# Designing an antibody Fv against a Cohnella WYL domain-containing protein

Target sequence: MSIEKCIGRIVDIIYQDSKGIITKRQINVYRIADGKVRAFDTAKQSFRSLSISGILAIQPVGRYVG

Starting Fv, with heavy (H:) and light (L:) chains each numbered sequentially: VH: QVHLQQSGAELMKPGASVKISCKATGYSIKNSAFEWVKQRPGHGLEWLGEILAYDGDAHYNEKFKGKATFTTDTSSNTAYMQLSSLTSEDSAVYYCSRAHGILIMNYWGQGTSVTVSS VL: DIVMTQATPSIPVTPGESVSISCRSNKSLVNYDGNEVLYWFLQRPGQSPRLLIFRISNRASGVPDRFSGSGSGTAFTLRISRVEAADVGIYFCLQIGTDGNTFGAGTKLELK

In silico complex, binder last:
Amino acid sequence: MSIEKCIGRIVDIIYQDSKGIITKRQINVYRIADGKVRAFDTAKQSFRSLSISGILAIQPVGRYVG
Amino acid sequence: QVHLQQSGAELMKPGASVKISCKATGYSIKNSAFEWVKQRPGHGLEWLGEILAYDGDAHYNEKFKGKATFTTDTSSNTAYMQLSSLTSEDSAVYYCSRAHGILIMNYWGQGTSVTVSS
Amino acid sequence: DIVMTQATPSIPVTPGESVSISCRSNKSLVNYDGNEVLYWFLQRPGQSPRLLIFRISNRASGVPDRFSGSGSGTAFTLRISRVEAADVGIYFCLQIGTDGNTFGAGTKLELK
């Protein structure tokens, strides 16, 4: 599963940041550009720009929501 | 209660630069993104790009790279767009719009008219 | 690049009529899982655009159910049942895509 297939979906990801810290995040994928995923993080209620290379695993969450 | 208030109309000379502000009230901008849109008669609406207020990460429509520059200032709860090297093609109404959650462009500023004299 | 075409620049209507506004793309907007991101906006005279429909068929908050959206692939439609005087203005479609966002040129709805 590639993150490019998840535009407009809510997904759970395993994410490693630039400091090597690994977290689980639930995001609504908005745009993929310039090697980054622009997403709304549902727990933080905030937009984030995530590196595609930091995404270690992806699982779609439930049914598609708009 | 969410509101976007843009700066007033600008009359500019060719070659100048202009900076348009978009002040948000009713929420903190740090968790949102801003979309910028240009409207000219006969050309419809054109998306200029977007900026994430959290870290200032911006993505520009390729057509407007080098023309438009986006910034935010979370202490004043305001987004900005600067247009450089103005020509008559830049005469338009410019809108800011909010993105938050699953929606983009559900809140719009009132628009800022920029007129570049010939 | 994605180009959005609204072939009809103006539609005259009588209040109470139903009308359909078309928007077409030059490339299929079908994405992963058929998840097209296609929005509709209304701009009334002298006002900013207002979001009506998001993701093809979902009405934004406060939008009456006489507005409905449909379509897939390259062809999309906004239908307005029982047109009212308040519905006059310019209707724009918008595609939201990886490389950027593209508006259609607009379709003006006007009373005859």

Nothing here is measured: every structure and every effect on binding is a model's prediction.

## CDR-H2 and the light-chain edge

H:Ile51 grazes target Arg38, H:His59 contacts target Ala33 and Asp34, and L:Phe54 rests on target Gly66. Do H:Ile51 to Gln, H:His59 to Arg and L:Phe54 to Asn make a weaker or stronger partner? Weaker, the prediction says. The mutant cannot be placed reliably, so contacts offer no explanation. The starting design remains the template, the best so far.

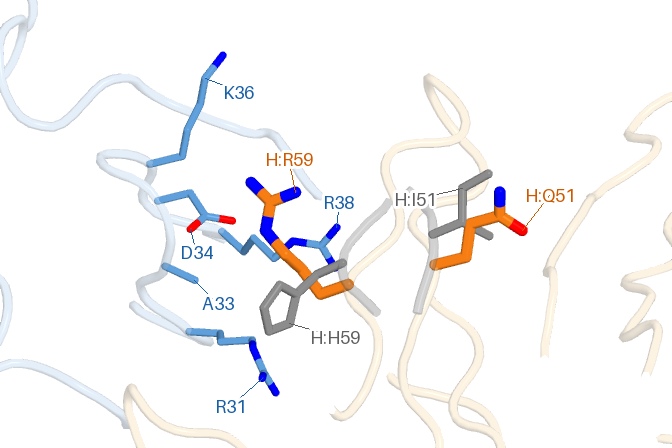
H:His59 to Arg and H:Ile51 to Gln, old side chains gray and new orange, with target Arg31, Ala33, Asp34 and Arg38 in blue. Dashes in these pictures mark polar contacts in a single prediction; the text goes by what most predictions agree on, which may be fewer bonds.

How would binding shift with L:Tyr32 to Gly, L:Asn35 to Ile and L:Gly97 to Leu, whose original residues meet target Lys5, Tyr64 and Arg31 respectively? It is predicted to stay about level, so the template stands. L:Ile35 turns to target Gly8 and Arg9, and L:Leu97 keeps the backbone hydrogen bond to Arg31. This edge seems tolerant, although effects could cancel.

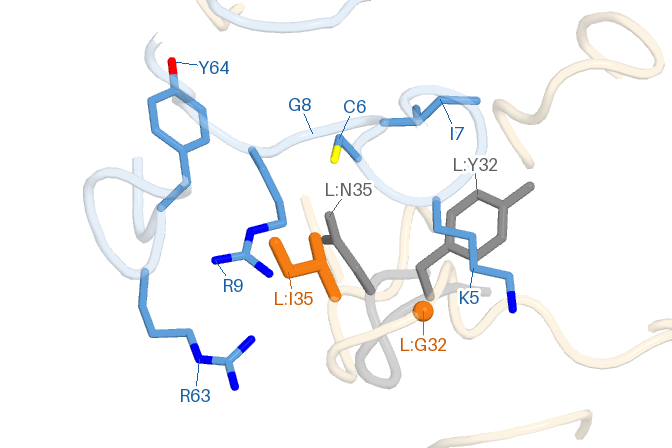
L:Tyr32 to Gly and L:Asn35 to Ile, with target Lys5, Gly8, Arg9 and Tyr64.

Take H:Ile51 to Glu, H:His59 to Trp and H:Gly101 to Val, where the glycine skims target Asn28, Phe40 and Phe47. Affinity-enhancing, reducing or neutral? Reducing, by prediction, and again the pose is uncertain. Both unplaced mutants alter H:Ile51 and H:His59, which casts suspicion on that pair without isolating either.

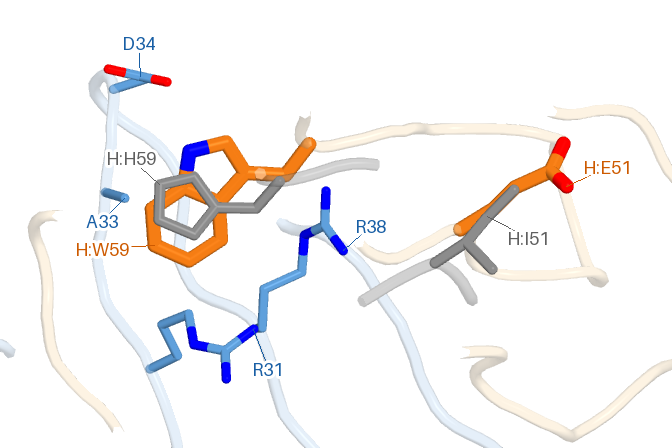
H:His59 to Trp and H:Ile51 to Glu, with target Ala33, Asp34 and Arg38.

## The CDR-H3 loop

H:Ala99 lies against target Phe47. How does H:Ala99 to Thr compare with the template? It is predicted to bind more tightly and becomes the new template. Threonine keeps the contact and may fill the space better, even though H:Glu50 and H:Asp57 lose interactions with target Arg38.

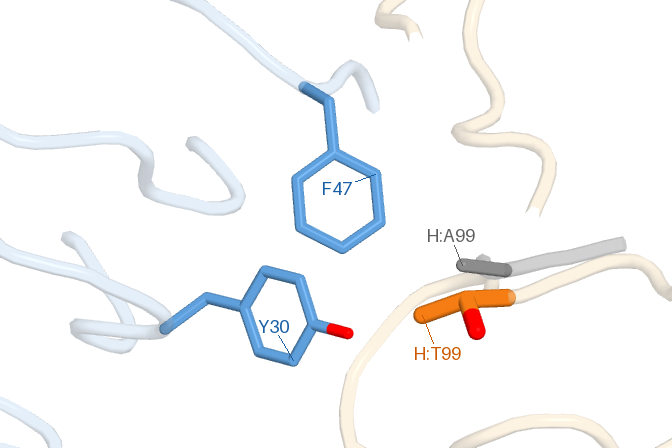
H:Ala99 to Thr, with target Tyr30 and Phe47.

H:Ile102 only brushes target Asn28. Is H:Ile102 to Tyr a weaker or stronger partner? Weaker, in the model. The ring gains no real contact and L:Arg55 slips off target Gly8, so the bulk seems to buy nothing.

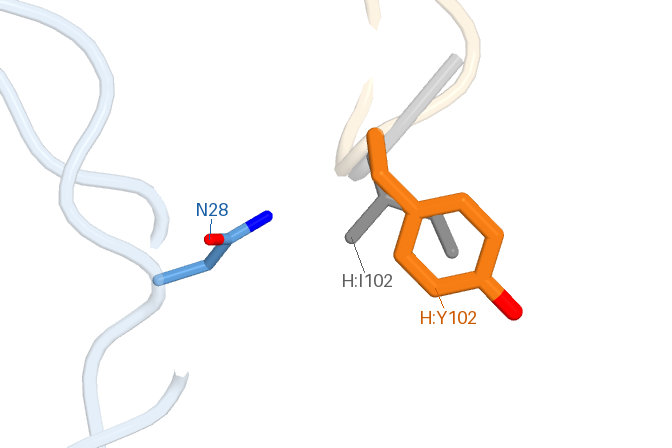
H:Ile102 to Tyr, with target Asn28.

H:His100 leans on target Phe40. How would binding shift with H:His100 to Gly? It is expected to weaken greatly. Glycine hardly reaches Phe40 and may loosen the loop. The lost Arg38 salt bridge and backbone bond return, evidently without compensating.

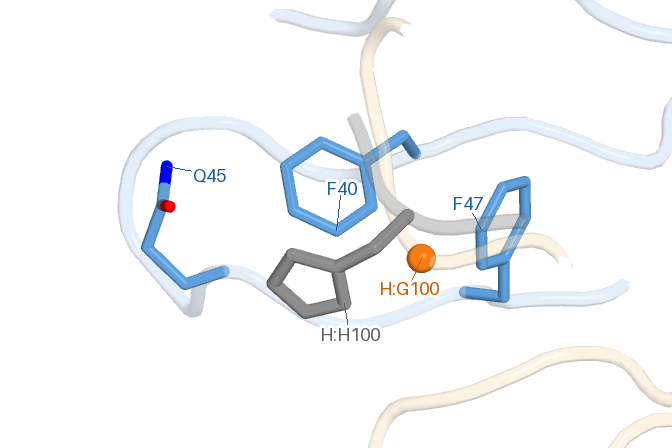
H:His100 to Gly, with target Phe40 and Phe47.

L:Asn35 now skims target Ile7, and L:Asn101 hydrogen-bonds to target Tyr30 and Arg31. How would you classify H:His100 to Lys with L:Asn35 to Ser and L:Asn101 to Asp? Strongly affinity-reducing, by prediction. L:Asp101 forms a salt bridge with Arg31, but H:Lys100 leaves Phe40, L:Ser35 loses contact, and hydrogen bonds to Tyr30 disappear. Losing the histidine is a plausible cause, though not isolated here.

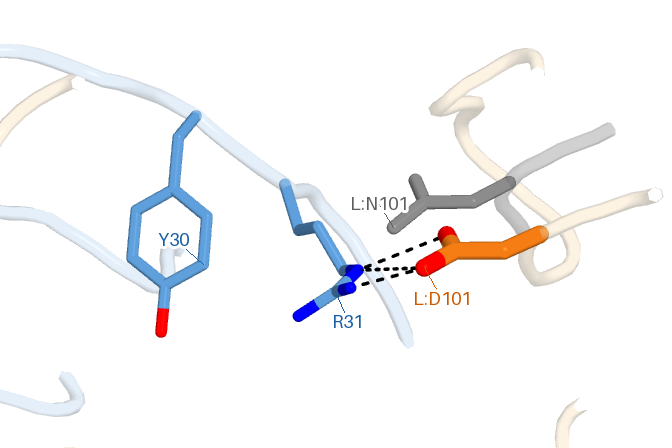
L:Asn101 to Asp, with target Tyr30 and Arg31.

## Around target Phe47 and Arg38

H:Tyr54 lies against target Arg48. How does H:Tyr54 to Glu compare with the template? It is predicted to bind far more weakly, despite forming a salt bridge with Arg48. A broad ring probably suits this arginine better than a carboxylate, which must shed water to pair with it.

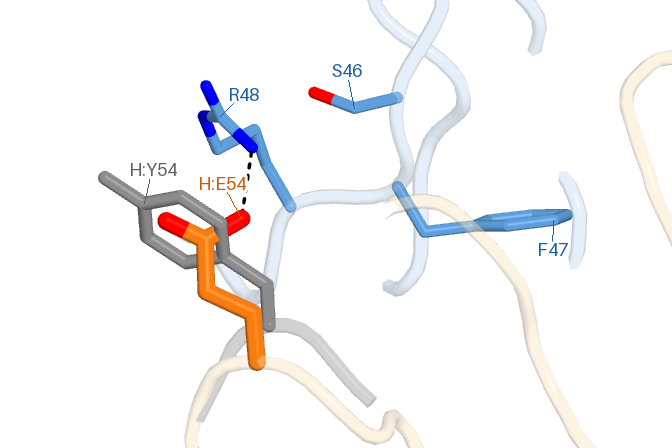
H:Tyr54 to Glu, with target Phe47 and Arg48.

H:Asn31 hydrogen-bonds to target Ser46, H:Glu35 does so to target Tyr30, and H:Ile104 nestles against Tyr30. Do H:Asn31 to Met, H:Glu35 to Val and H:Ile104 to Tyr make a weaker or stronger partner? Weaker, the model suggests. H:Tyr104 adds a hydrogen bond to Tyr30, but those from H:Asn31 and H:Glu35 to Ser46 and Tyr30 vanish. The blame cannot be apportioned.

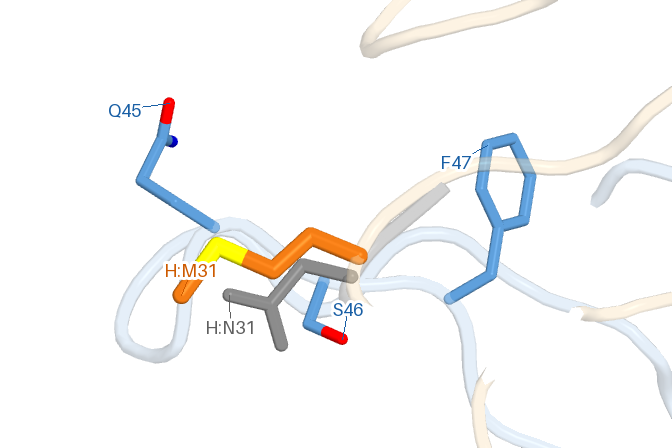
H:Asn31 to Met, with target Ser46 and Phe47.

H:Gly101 sits just within reach of target Asn28, Phe40 and Phe47. How would binding shift with H:Gly101 to Trp? It is expected to weaken sharply. Tryptophan does engage Phe40, but the loop may need glycine's small size or backbone freedom.

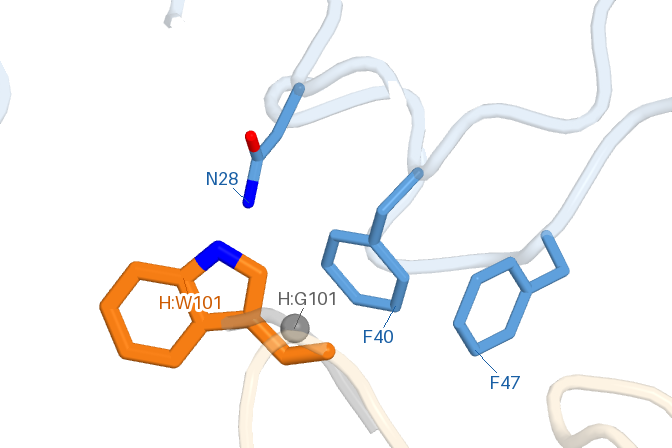
H:Gly101 to Trp, with target Asn28, Phe40 and Phe47.

H:Ala58 grazes target Arg38. Is H:Ala58 to Trp affinity-enhancing, reducing or neutral? Reducing, as computed. Its backbone hydrogen-bonds to Arg38, but the ring finds no partner and H:His59 loses its contact with that arginine, perhaps through crowding.

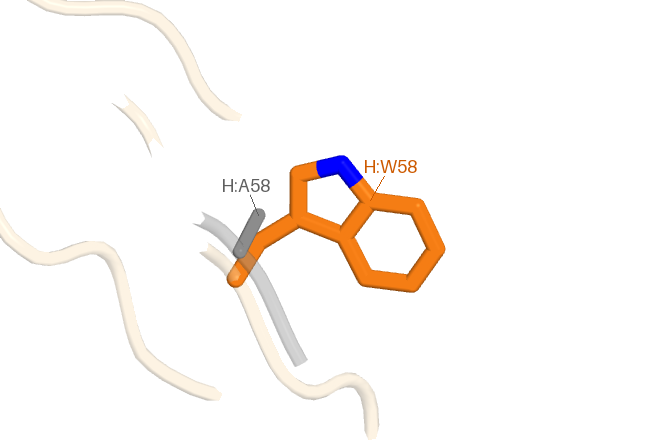
H:Ala58 to Trp, with no target residue near enough to show.

H:Leu52 sits among target Arg38, Phe47, Arg48 and Ser49; L:Tyr32 meets target Met1 and Lys5; L:Asp99 has no lasting contact. How do H:Leu52 to Ile, L:Tyr32 to Gly and L:Asp99 to Ser compare with the template? The mutant is predicted to bind more tightly, and all three edits carry forward. H:Ile52 keeps the same neighbours, L:Gly32 lets go, and L:Ser99 brushes target Arg31. H:Glu50 and H:Asp57 regain their Arg38 interactions, but weaker mutants did much the same, so the cause remains open.

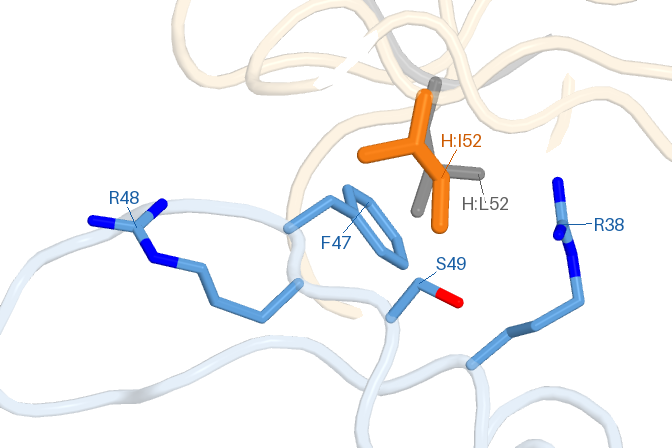
H:Leu52 to Ile, with target Arg38, Phe47, Arg48 and Ser49.

H:Ala33 touches target Phe47. Is H:Ala33 to Ile a weaker or stronger partner? Apparently neither, in the model, so alanine stays. Isoleucine also reaches target Tyr30, but losses elsewhere, including the contact of H:Ile52 with target Arg48, may offset that.

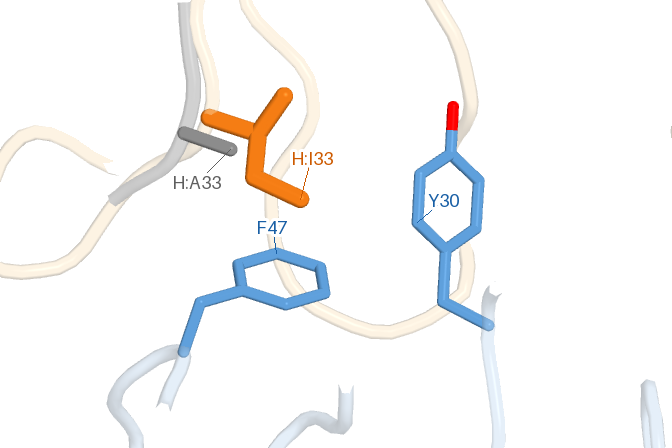
H:Ala33 to Ile, with target Tyr30 and Phe47.

Besides bonding to target Ser46, H:Asn31 pairs its backbone with that of target Phe47. How would binding shift with H:Asn31 to Thr? It is predicted to hold about steady, and the template stands. The Ser46 hydrogen bond goes while the packing and backbone pairing survive, suggesting that bond is dispensable.

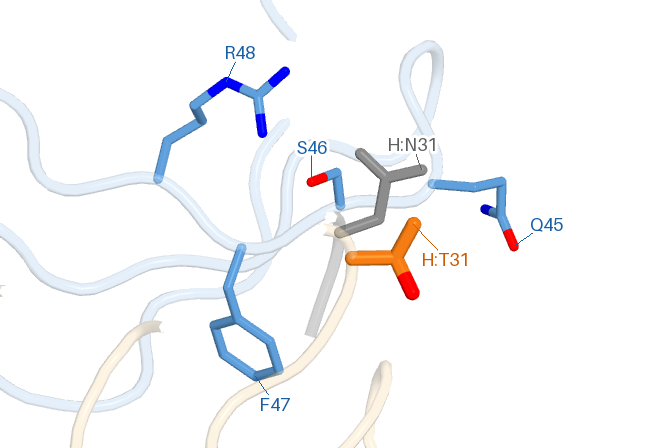
H:Asn31 to Thr, with target Ser46 and Phe47.

## CDR-L2 and CDR-H3

L:Arg55 contacts target Gly8 and Tyr64 and hydrogen-bonds to target Asn28. Is L:Arg55 to Asn affinity-enhancing, reducing or neutral? Enhancing, by prediction, and it joins the template. Asparagine makes no lasting contact, while H:Glu35 settles against target Tyr30. Removing a long, positive side chain near an arginine-rich surface may help, though the contacts alone do not explain the gain.

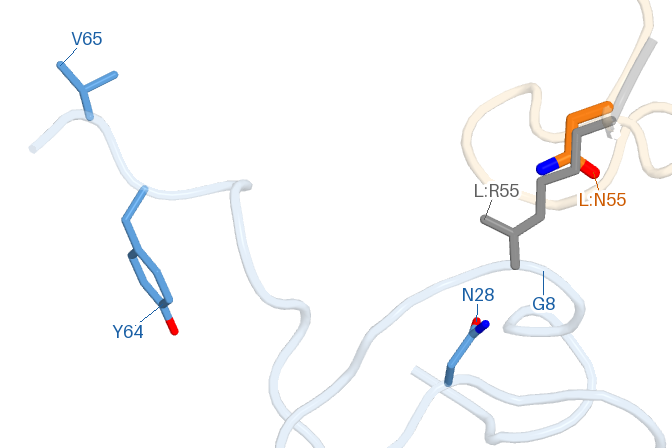
L:Arg55 to Asn, with target Gly8, Asn28 and Tyr64.

H:His100 still rests on target Phe40. How does H:His100 to Ile compare with the template? It is predicted to bind more weakly. Isoleucine keeps the Phe40 contact, which may explain why it costs less than glycine did, but histidine's flat, polar ring seems to fit better.

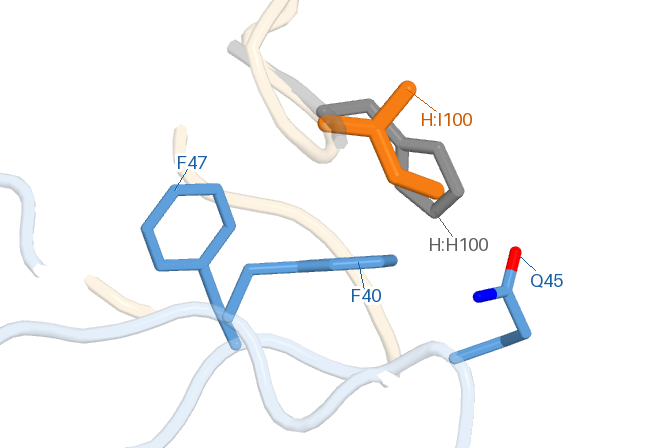
H:His100 to Ile, with target Phe40 and Phe47.

H:Gly101 still only skims target Asn28, Phe40 and Phe47. Is H:Gly101 to Pro a weaker or stronger partner? Far weaker, the model says. Proline meets both phenylalanines, but H:His100 loses Phe40 and H:Glu35 loses target Tyr30. As with tryptophan, replacing glycine probably distorts the loop.

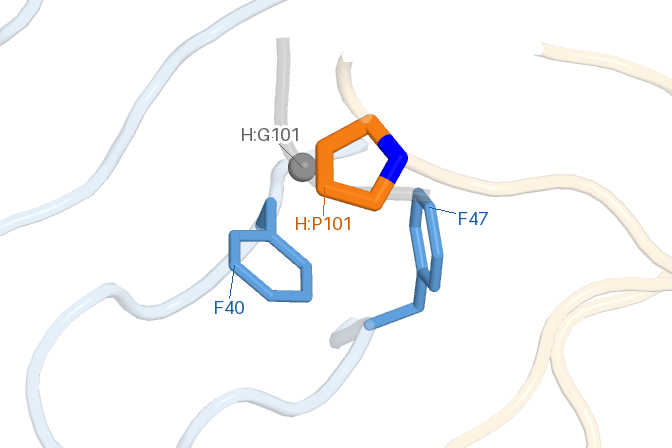
H:Gly101 to Pro, with target Phe40 and Phe47.

## The whole interface

The best design carries H:Leu52 to Ile, H:Ala99 to Thr, L:Tyr32 to Gly, L:Arg55 to Asn and L:Asp99 to Ser. It is predicted to bind far better than the start, with a confidently modelled interface.

Final sequence: VH: QVHLQQSGAELMKPGASVKISCKATGYSIKNSAFEWVKQRPGHGLEWLGEIIAYDGDAHYNEKFKGKATFTTDTSSNTAYMQLSSLTSEDSAVYYCSRTHGILIMNYWGQGTSVTVSS VL: DIVMTQATPSIPVTPGESVSISCRSNKSLVNGDGNEVLYWFLQRPGQSPRLLIFNISNRASGVPDRFSGSGSGTAFTLRISRVEAADVGIYFCLQIGTSGNTFGAGTKLELK

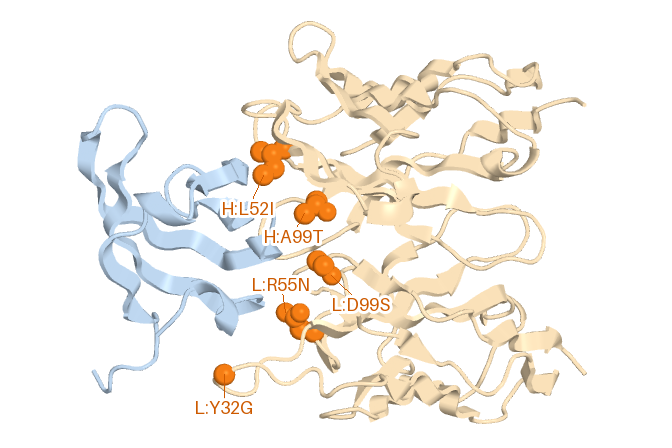
The final complex, target pale blue and binder pale orange, with side chains that differ from the start as orange spheres.

So what does this target want? The predictions favor close packing over its aromatic residues: compact H:Thr99 and H:Ala33 with aliphatic H:Ile52 at Phe47, the H:His100 ring at Phe40, and H:Ile104 with hydrogen-bonding H:Glu35 and L:Asn101 at Tyr30. The favored designs also retain acidic H:Glu50 and H:Asp57 facing target Arg31, Lys36 and Arg38, with H:His59 alongside, while target Arg48 prefers the H:Tyr54 ring to an acid.

The predictions argue against replacing H:Gly101 or H:His100, and against large aromatics in place of H:Ala58 or H:Ile102. At the light-chain edge, they favor shortening L:Arg55 and tolerate losing L:Tyr32. Here, a new contact or salt bridge is no guarantee of tighter predicted binding.